Scientist: How can a nanobody grip a surface where small nonpolar side chains and exposed backbone lie among charged groups? That is the problem at this site on bacterial 3-hydroxyanthranilate 3,4-dioxygenase.

Target: MRVINFRKKFDQFDELWSPRIIAQMNDNDFKLVRIKGEFEWHSHSDTDEVFIVLDGQLVLEMRAGAVTIGSGEMFVVSAGVEHRPVAEEECRLLLIEKQGTSNTGDQPGAGKGKVGIPA

Starting nanobody, numbered sequentially: DVQLVESGGGLVQPGGSLRLSCAASGRNSRPYVSGWFRQAPGKEREFVVAIYRGGSATDAVSLEGRFTISRDNAKNTVYLQINSLRPEDTAVYYCASVREVKIFPFEDLGNYDYWGQGTLVTVSS

Predicted complex (target, then binder):
Amino acid sequence: MRVINFRKKFDQFDELWSPRIIAQMNDNDFKLVRIKGEFEWHSHSDTDEVFIVLDGQLVLEMRAGAVTIGSGEMFVVSAGVEHRPVAEEECRLLLIEKQGTSNTGDQPGAGKGKVGIPA
Amino acid sequence: DVQLVESGGGLVQPGGSLRLSCAASGRNSRPYVSGWFRQAPGKEREFVVAIYRGGSATDAVSLEGRFTISRDNAKNTVYLQINSLRPEDTAVYYCASVREVKIFPFEDLGNYDYWGQGTLVTVSS
Repeated sequence: MRVINFRKKFDQFDELWSPRIIAQMNDNDFKLVRIKGEFEWHSHSDTDEVFIVLDGQLVLEMRAGAVTIGSGEMFVVSAGVEHRPVAEEECRLLLIEKQGTSNTGDQPGAGKGKVGIPA
Repeated sequence: DVQLVESGGGLVQPGGSLRLSCAASGRNSRPYVSGWFRQAPGKEREFVVAIYRGGSATDAVSLEGRFTISRDNAKNTVYLQINSLRPEDTAVYYCASVREVKIFPFEDLGNYDYWGQGTLVTVSS
């Protein structure tokens, strides 16, 4: 058991859209990711997905609406809900989701997605 | 100030098609979300469809593809294509838009900052 400092973990990588697994709890991964621009529409049929904004601003576009999530805020996307993350400026996220979940979800092309790199 | 003006309404027969237009003008006429609502006689105004500023063509989230939203950024105009029209589609159709991106869910009328005056669509029985 060790204290995890998010800033120090982020200093270890600068690649966008490349999740880094920093901890695990039961069957969930805790992932740090840097995002900028627009990702593709995707969903995760077997897991909820927690988005916690550590720095910057995230817009989560969904089919039923959109939310803006700022630093210190979080949002839970329920399993099966299609969504697309958007960030005009670099945004740093903590994601929590079931182990083995790809960032492109269950969509065609999921084989090009990223599950996360152990940090 | 943003001003929204709908057009394209009219009388159509069942099974027909109609395209509604919503022209935006004024300061900051490119909202993050634009949407269409409708109000049938004796009913409450209800959500039809919305589109993001980024031009995502996948934003037609209701009514099994009979209602398709699109936009022309050069003309600051949003369109609603209505296919396979039915008598229950008879309503006044309203265009709406949002200044800031905090609209969840799209069907909540309170999320929209600007509204047009509406255009009537009548589907003959």

Colleague: Every structure and outcome here is computed, not measured. Each round mutates the reference, the best design so far.

Scientist: In CDR1, Y32 packs against target V59 and E61 and hydrogen-bonds to E61. Does binding survive Y32W intact?

Colleague: Yes, and it is predicted to improve, making this the reference. Tryptophan keeps V59 and the E61 bond, and trades packing on E61 for target V86 and E88. Its wider ring probably covers more surface.

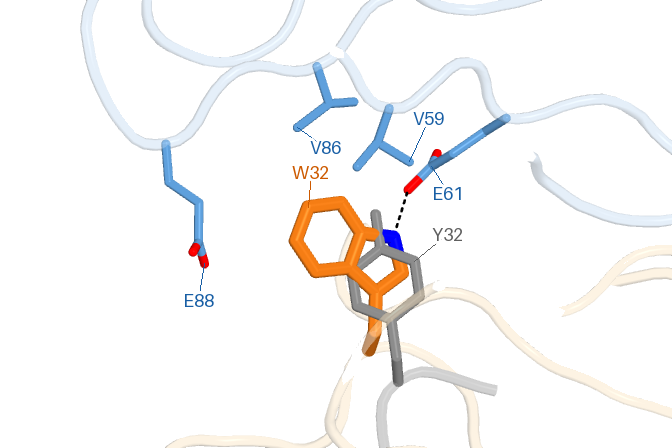
Y32W beside target V59, E61, V86 and E88, with the old side chain gray, the new one orange and target residues blue. Here and below, any dashes link polar atoms that lie close in one sampled model; the discussion ignores those that don't recur across predictions.

Scientist: In CDR2, Y52 lies against target W41, E61 and A66 and hydrogen-bonds to the backbone of M62 and G65. Verdict on Y52V?

Colleague: Highly detrimental in the prediction, with no reliable placement. Valine likely falls short of that surface, and it has no hydroxyl.

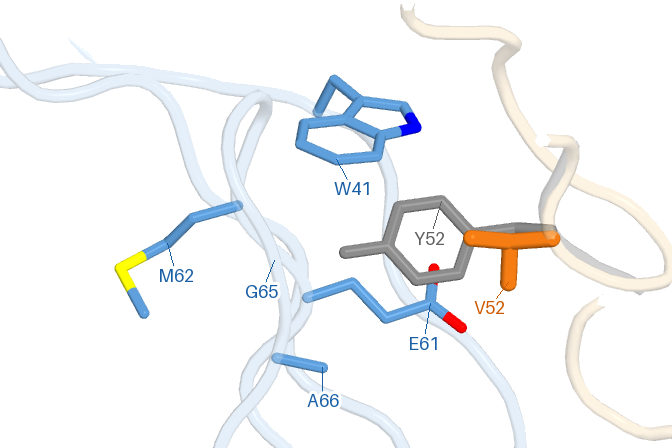
Y52V laid onto the earlier pose, near target W41, E61, M62, G65 and A66.

Scientist: W32 contacts target V59, E61, V86 and E88, while CDR2's S56 touches and hydrogen-bonds to target W41. Is binding worse or better with W32L+S56I?

Colleague: Predicted to be far worse, and the pose is uncertain. Neither new side chain can hydrogen-bond, a plausible cost, though their effects can't be separated.

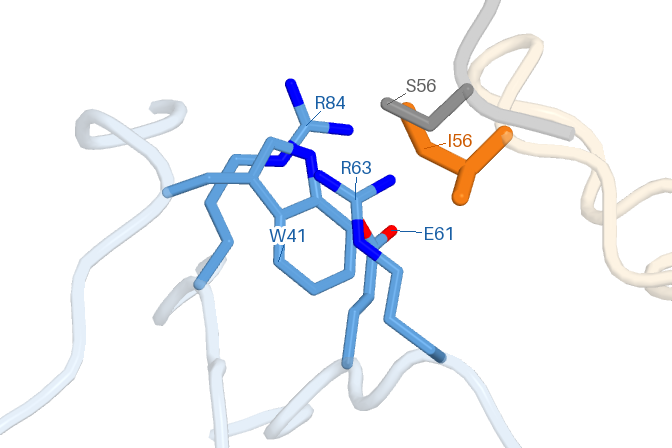
S56I near target W41, E61, R63 and R84.

Scientist: Y52 bonds to the target backbone, G54 grazes target E38 and R84, and CDR3's K102 grazes target A66 and T68. Would you expect Y52I+G54N+K102R to help engagement?

Colleague: No, it should hinder it severely, and no dependable pose emerges. Losing the tyrosine could suffice, but the other mutations may contribute.

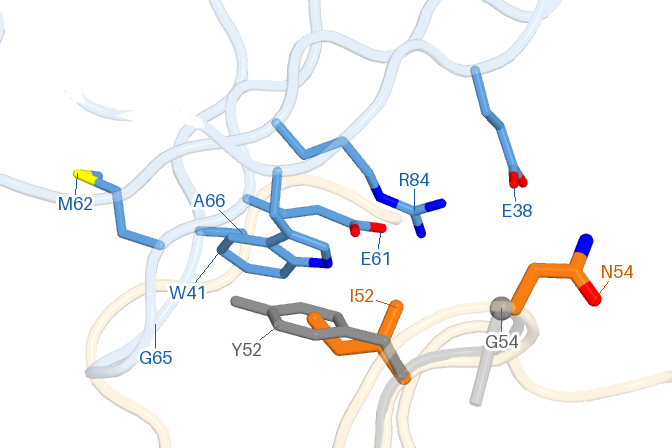
Y52I and G54N laid onto the earlier pose, near target E38, W41, E61, M62, G65, A66 and R84.

Scientist: In CDR3, F104 rests on target M62, G65, A66 and V67. Does binding survive F104V intact?

Colleague: No, predicted binding weakens drastically, leaving the placement unresolved. This version of the loop may depend on the ring's packing.

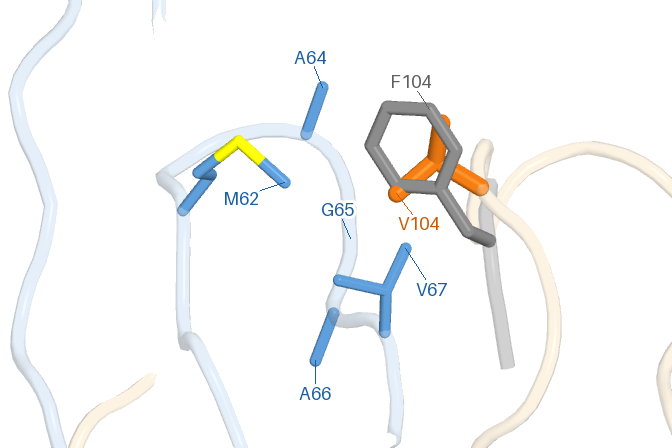
F104V near target M62, A64, G65, A66 and V67.

Scientist: W32 reaches target V86 and E88, while K102 only brushes target A66 and T68, and P105 brushes A64. Verdict on W32Y+K102V+P105N?

Colleague: Beneficial, as modelled, and all carry into the new reference. Y32 regains its original contacts, V102 pairs backbone to backbone with target T68, and N105 skims target A64 and G65. F104 stops packing on target G65 and A66. Valine favors extended backbone, so strand pairing may explain the gain, though no mutation is isolated.

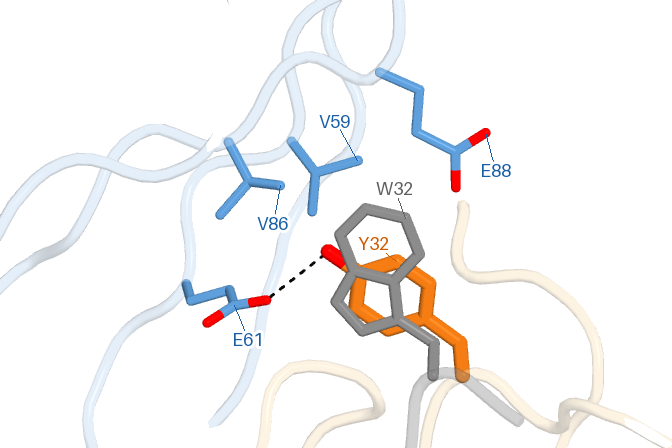
W32Y beside target V59, E61, V86 and E88.

Scientist: Y52 retains its contacts. V101 sits against target A66 and V67, its backbone bonded to T68, and F104 now pairs with target A66 through backbone. Is binding worse or better with Y52F+V101T+F104V?

Colleague: Much worse, by prediction, with no trustworthy pose. A lost hydroxyl, added polarity at a nonpolar contact and a smaller side chain could each matter.

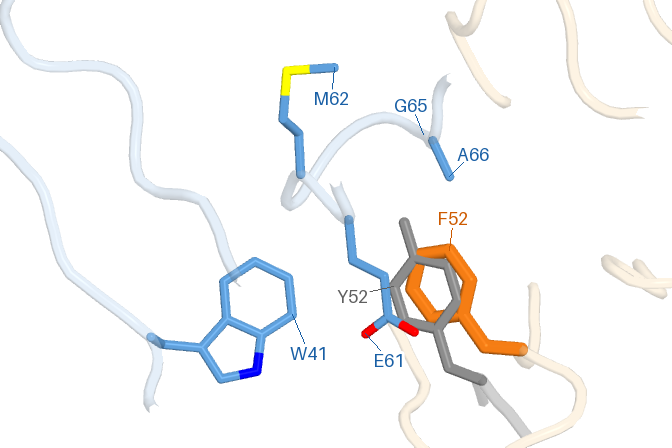
Y52F near target W41, E61, M62, G65 and A66.

Scientist: I103 lightly contacts target A66 and V67. F106 covers target R63, A64 and G65, pairing with A64's backbone. Would you expect I103L+F106Y to help?

Colleague: No, it should greatly hinder engagement, and the placement is doubtful. Both mutations look mild, and the contacts don't reveal the cause.

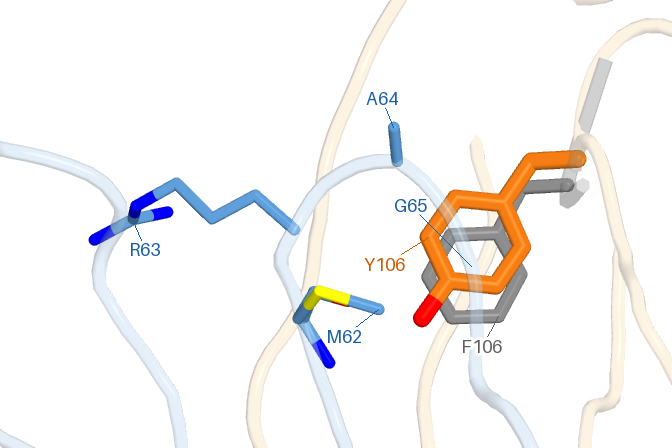
F106Y near target M62, R63, A64 and G65.

Scientist: Take I103 alone, at the edge of target A66 and V67. Does binding survive I103T intact?

Colleague: No, it is predicted to weaken. Threonine packs against target V67 and bonds to T68's backbone, and F104 regains packing on target A66, but Y32 loses target V59. Perhaps the local gains come with an unfavorable shift elsewhere.

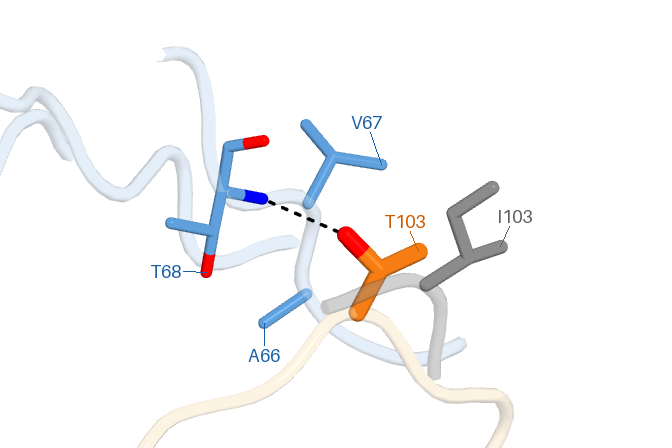
I103T beside target A66, V67 and T68.

Scientist: V101 nestles against target A66 and V67, with its backbone bond to T68. Verdict on V101H?

Colleague: Strongly detrimental in the model, which finds no convincing pose. A larger, polar ring may fit poorly so close to the target strand.

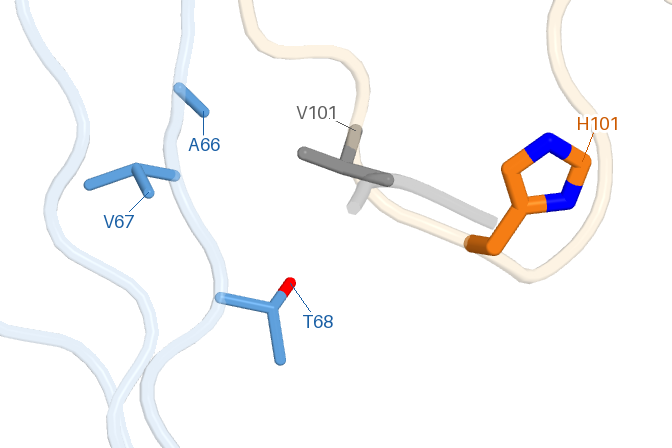
V101H near target A66, V67 and T68.

Scientist: Y52 bonds to target M62 and G65, F104 pairs with target A66, and N105 skims target A64 and G65. Is binding worse or better with Y52F+F104V+N105G?

Colleague: Far worse, as computed, with the placement unsettled. Glycine might loosen CDR3 while Y52's bonds disappear, but the blame can't be assigned.

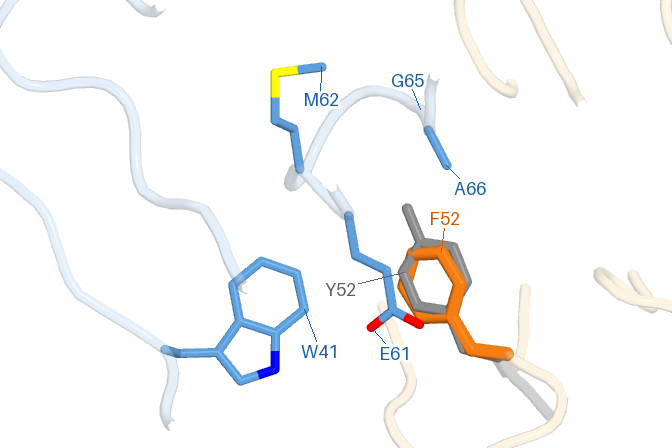
Y52F near target W41, E61, M62, G65 and A66.

Scientist: Y52 spans target W41, E61 and A66, and in the same loop A57's backbone bonds to target R63. Would you expect Y52V+A57Q to help?

Colleague: No, it should hinder engagement badly, and no credible pose remains. Y52V was already very costly alone, so this says little about glutamine.

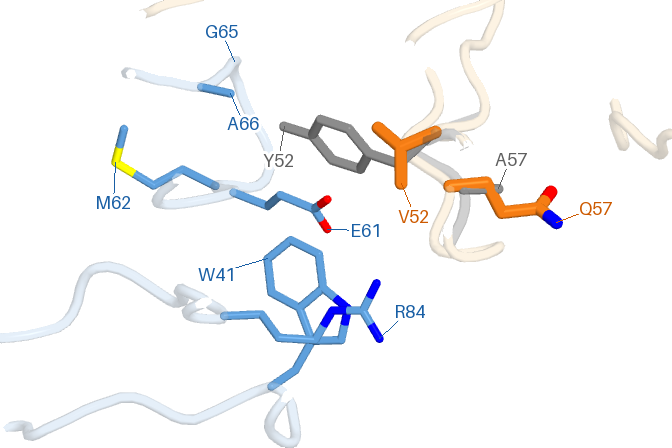
Y52V and A57Q laid onto the earlier pose, near target W41, E61, M62, G65, A66 and R84.

Scientist: Y52's hydroxyl meets the target backbone at M62 and G65. Does binding survive Y52F alone?

Colleague: It weakens in the prediction, though less than with valine. The ring still lies against target W41, E61 and A66, but the hydrogen bonds vanish. That suggests the ring seats the binder and the hydroxyl adds grip.

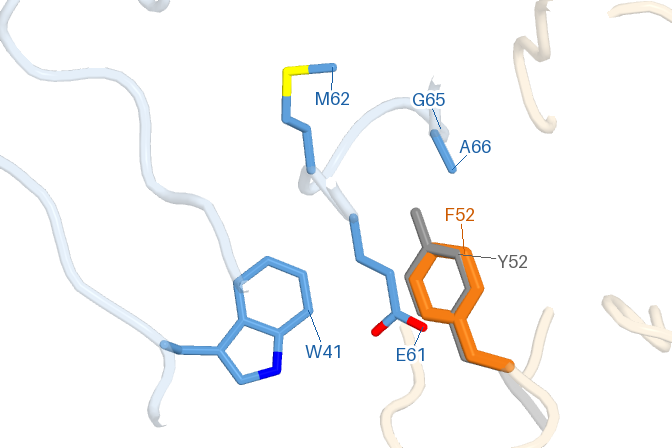
Y52F beside target W41, E61, M62, G65 and A66.

Scientist: F106 lies over the target's turn at R63, A64 and G65. Verdict on F106L?

Colleague: Very detrimental to predicted binding, with no secure placement. Leucine is nonpolar too, so phenylalanine's flat shape probably matters.

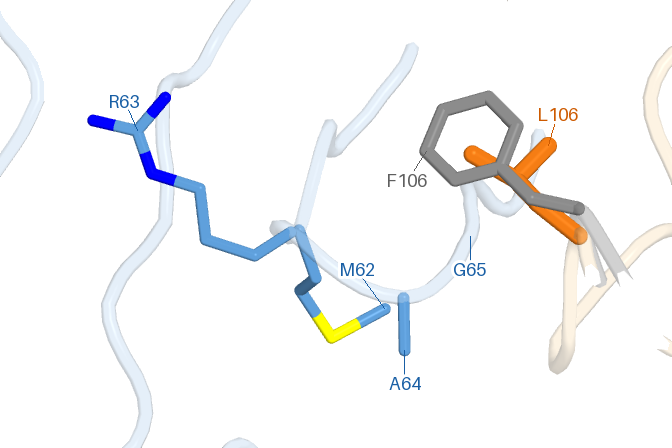
F106L near target M62, R63, A64 and G65.

Scientist: F106's contacts include the positively charged target R63. Is binding worse or better with F106D?

Colleague: Predicted to be much worse, again without a reliable pose. Any attraction to the arginine apparently can't replace the ring's packing.

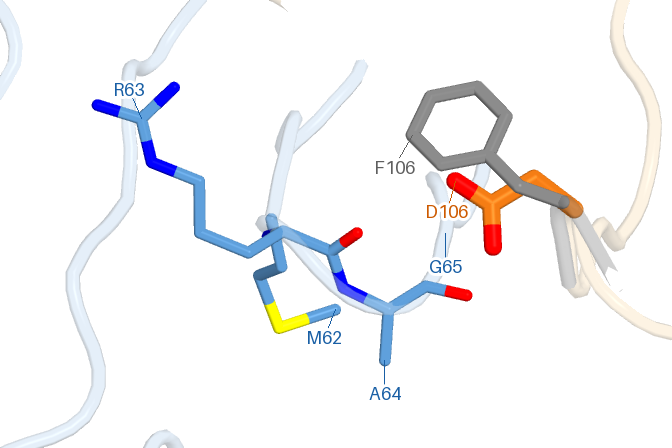
F106D near target M62, R63, A64 and G65.

Scientist: I103 grazes target A66 and V67, and F104 pairs with A66's backbone. Would you expect I103Q+F104V to help?

Colleague: Yes, it should help, and it becomes the reference. Q103 packs against target V67, V104 keeps the backbone bond, and V101 gains target V59. F104V was costly when the ring had packing to lose; here the position works through backbone, which valine can supply. Yet it also appeared in losing combinations on this same background, and neither mutation is isolated here.

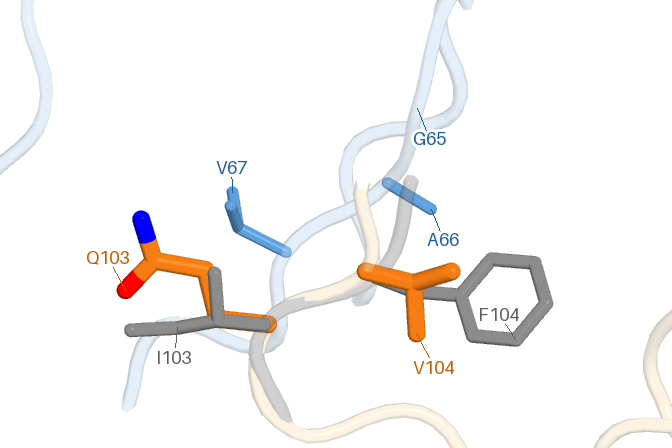
I103Q and F104V beside target G65, A66 and V67.

Scientist: Which design is best overall?

Colleague: That one, carrying K102V+I103Q+F104V+P105N, with tyrosine back at 32. It is predicted to bind far better than the start, with moderate confidence in its interface.

Final nanobody: DVQLVESGGGLVQPGGSLRLSCAASGRNSRPYVSGWFRQAPGKEREFVVAIYRGGSATDAVSLEGRFTISRDNAKNTVYLQINSLRPEDTAVYYCASVREVVQVNFEDLGNYDYWGQGTLVTVSS

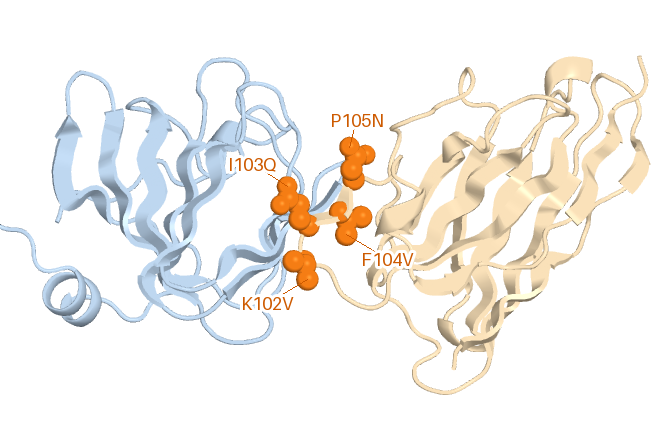
The final complex, target pale blue and binder pale orange, with side chains that differ from the start as orange spheres.

Scientist: So what does this target want?

Colleague: The predictions favor tyrosine at binder position 52, for both ring and hydroxyl, phenylalanine at 106 over the target's turn, and a hydrogen-bonding aromatic at 32 beside target E61. They favor CDR3 pairing with the target backbone at A64, A66 and T68, with compact valine at 101. Valines at 102 and 104, Q103 and N105 are supported only in combination.

The best model also keeps S56 against target W41, A57's backbone bond to target R63, and R53's salt bridge with target E88, though none was probed alone. The predictions argue against aliphatic residues at 52, leucine or aspartate at 106, histidine at 101, threonine at 103, and shrinking F104 while its ring still packs against the target.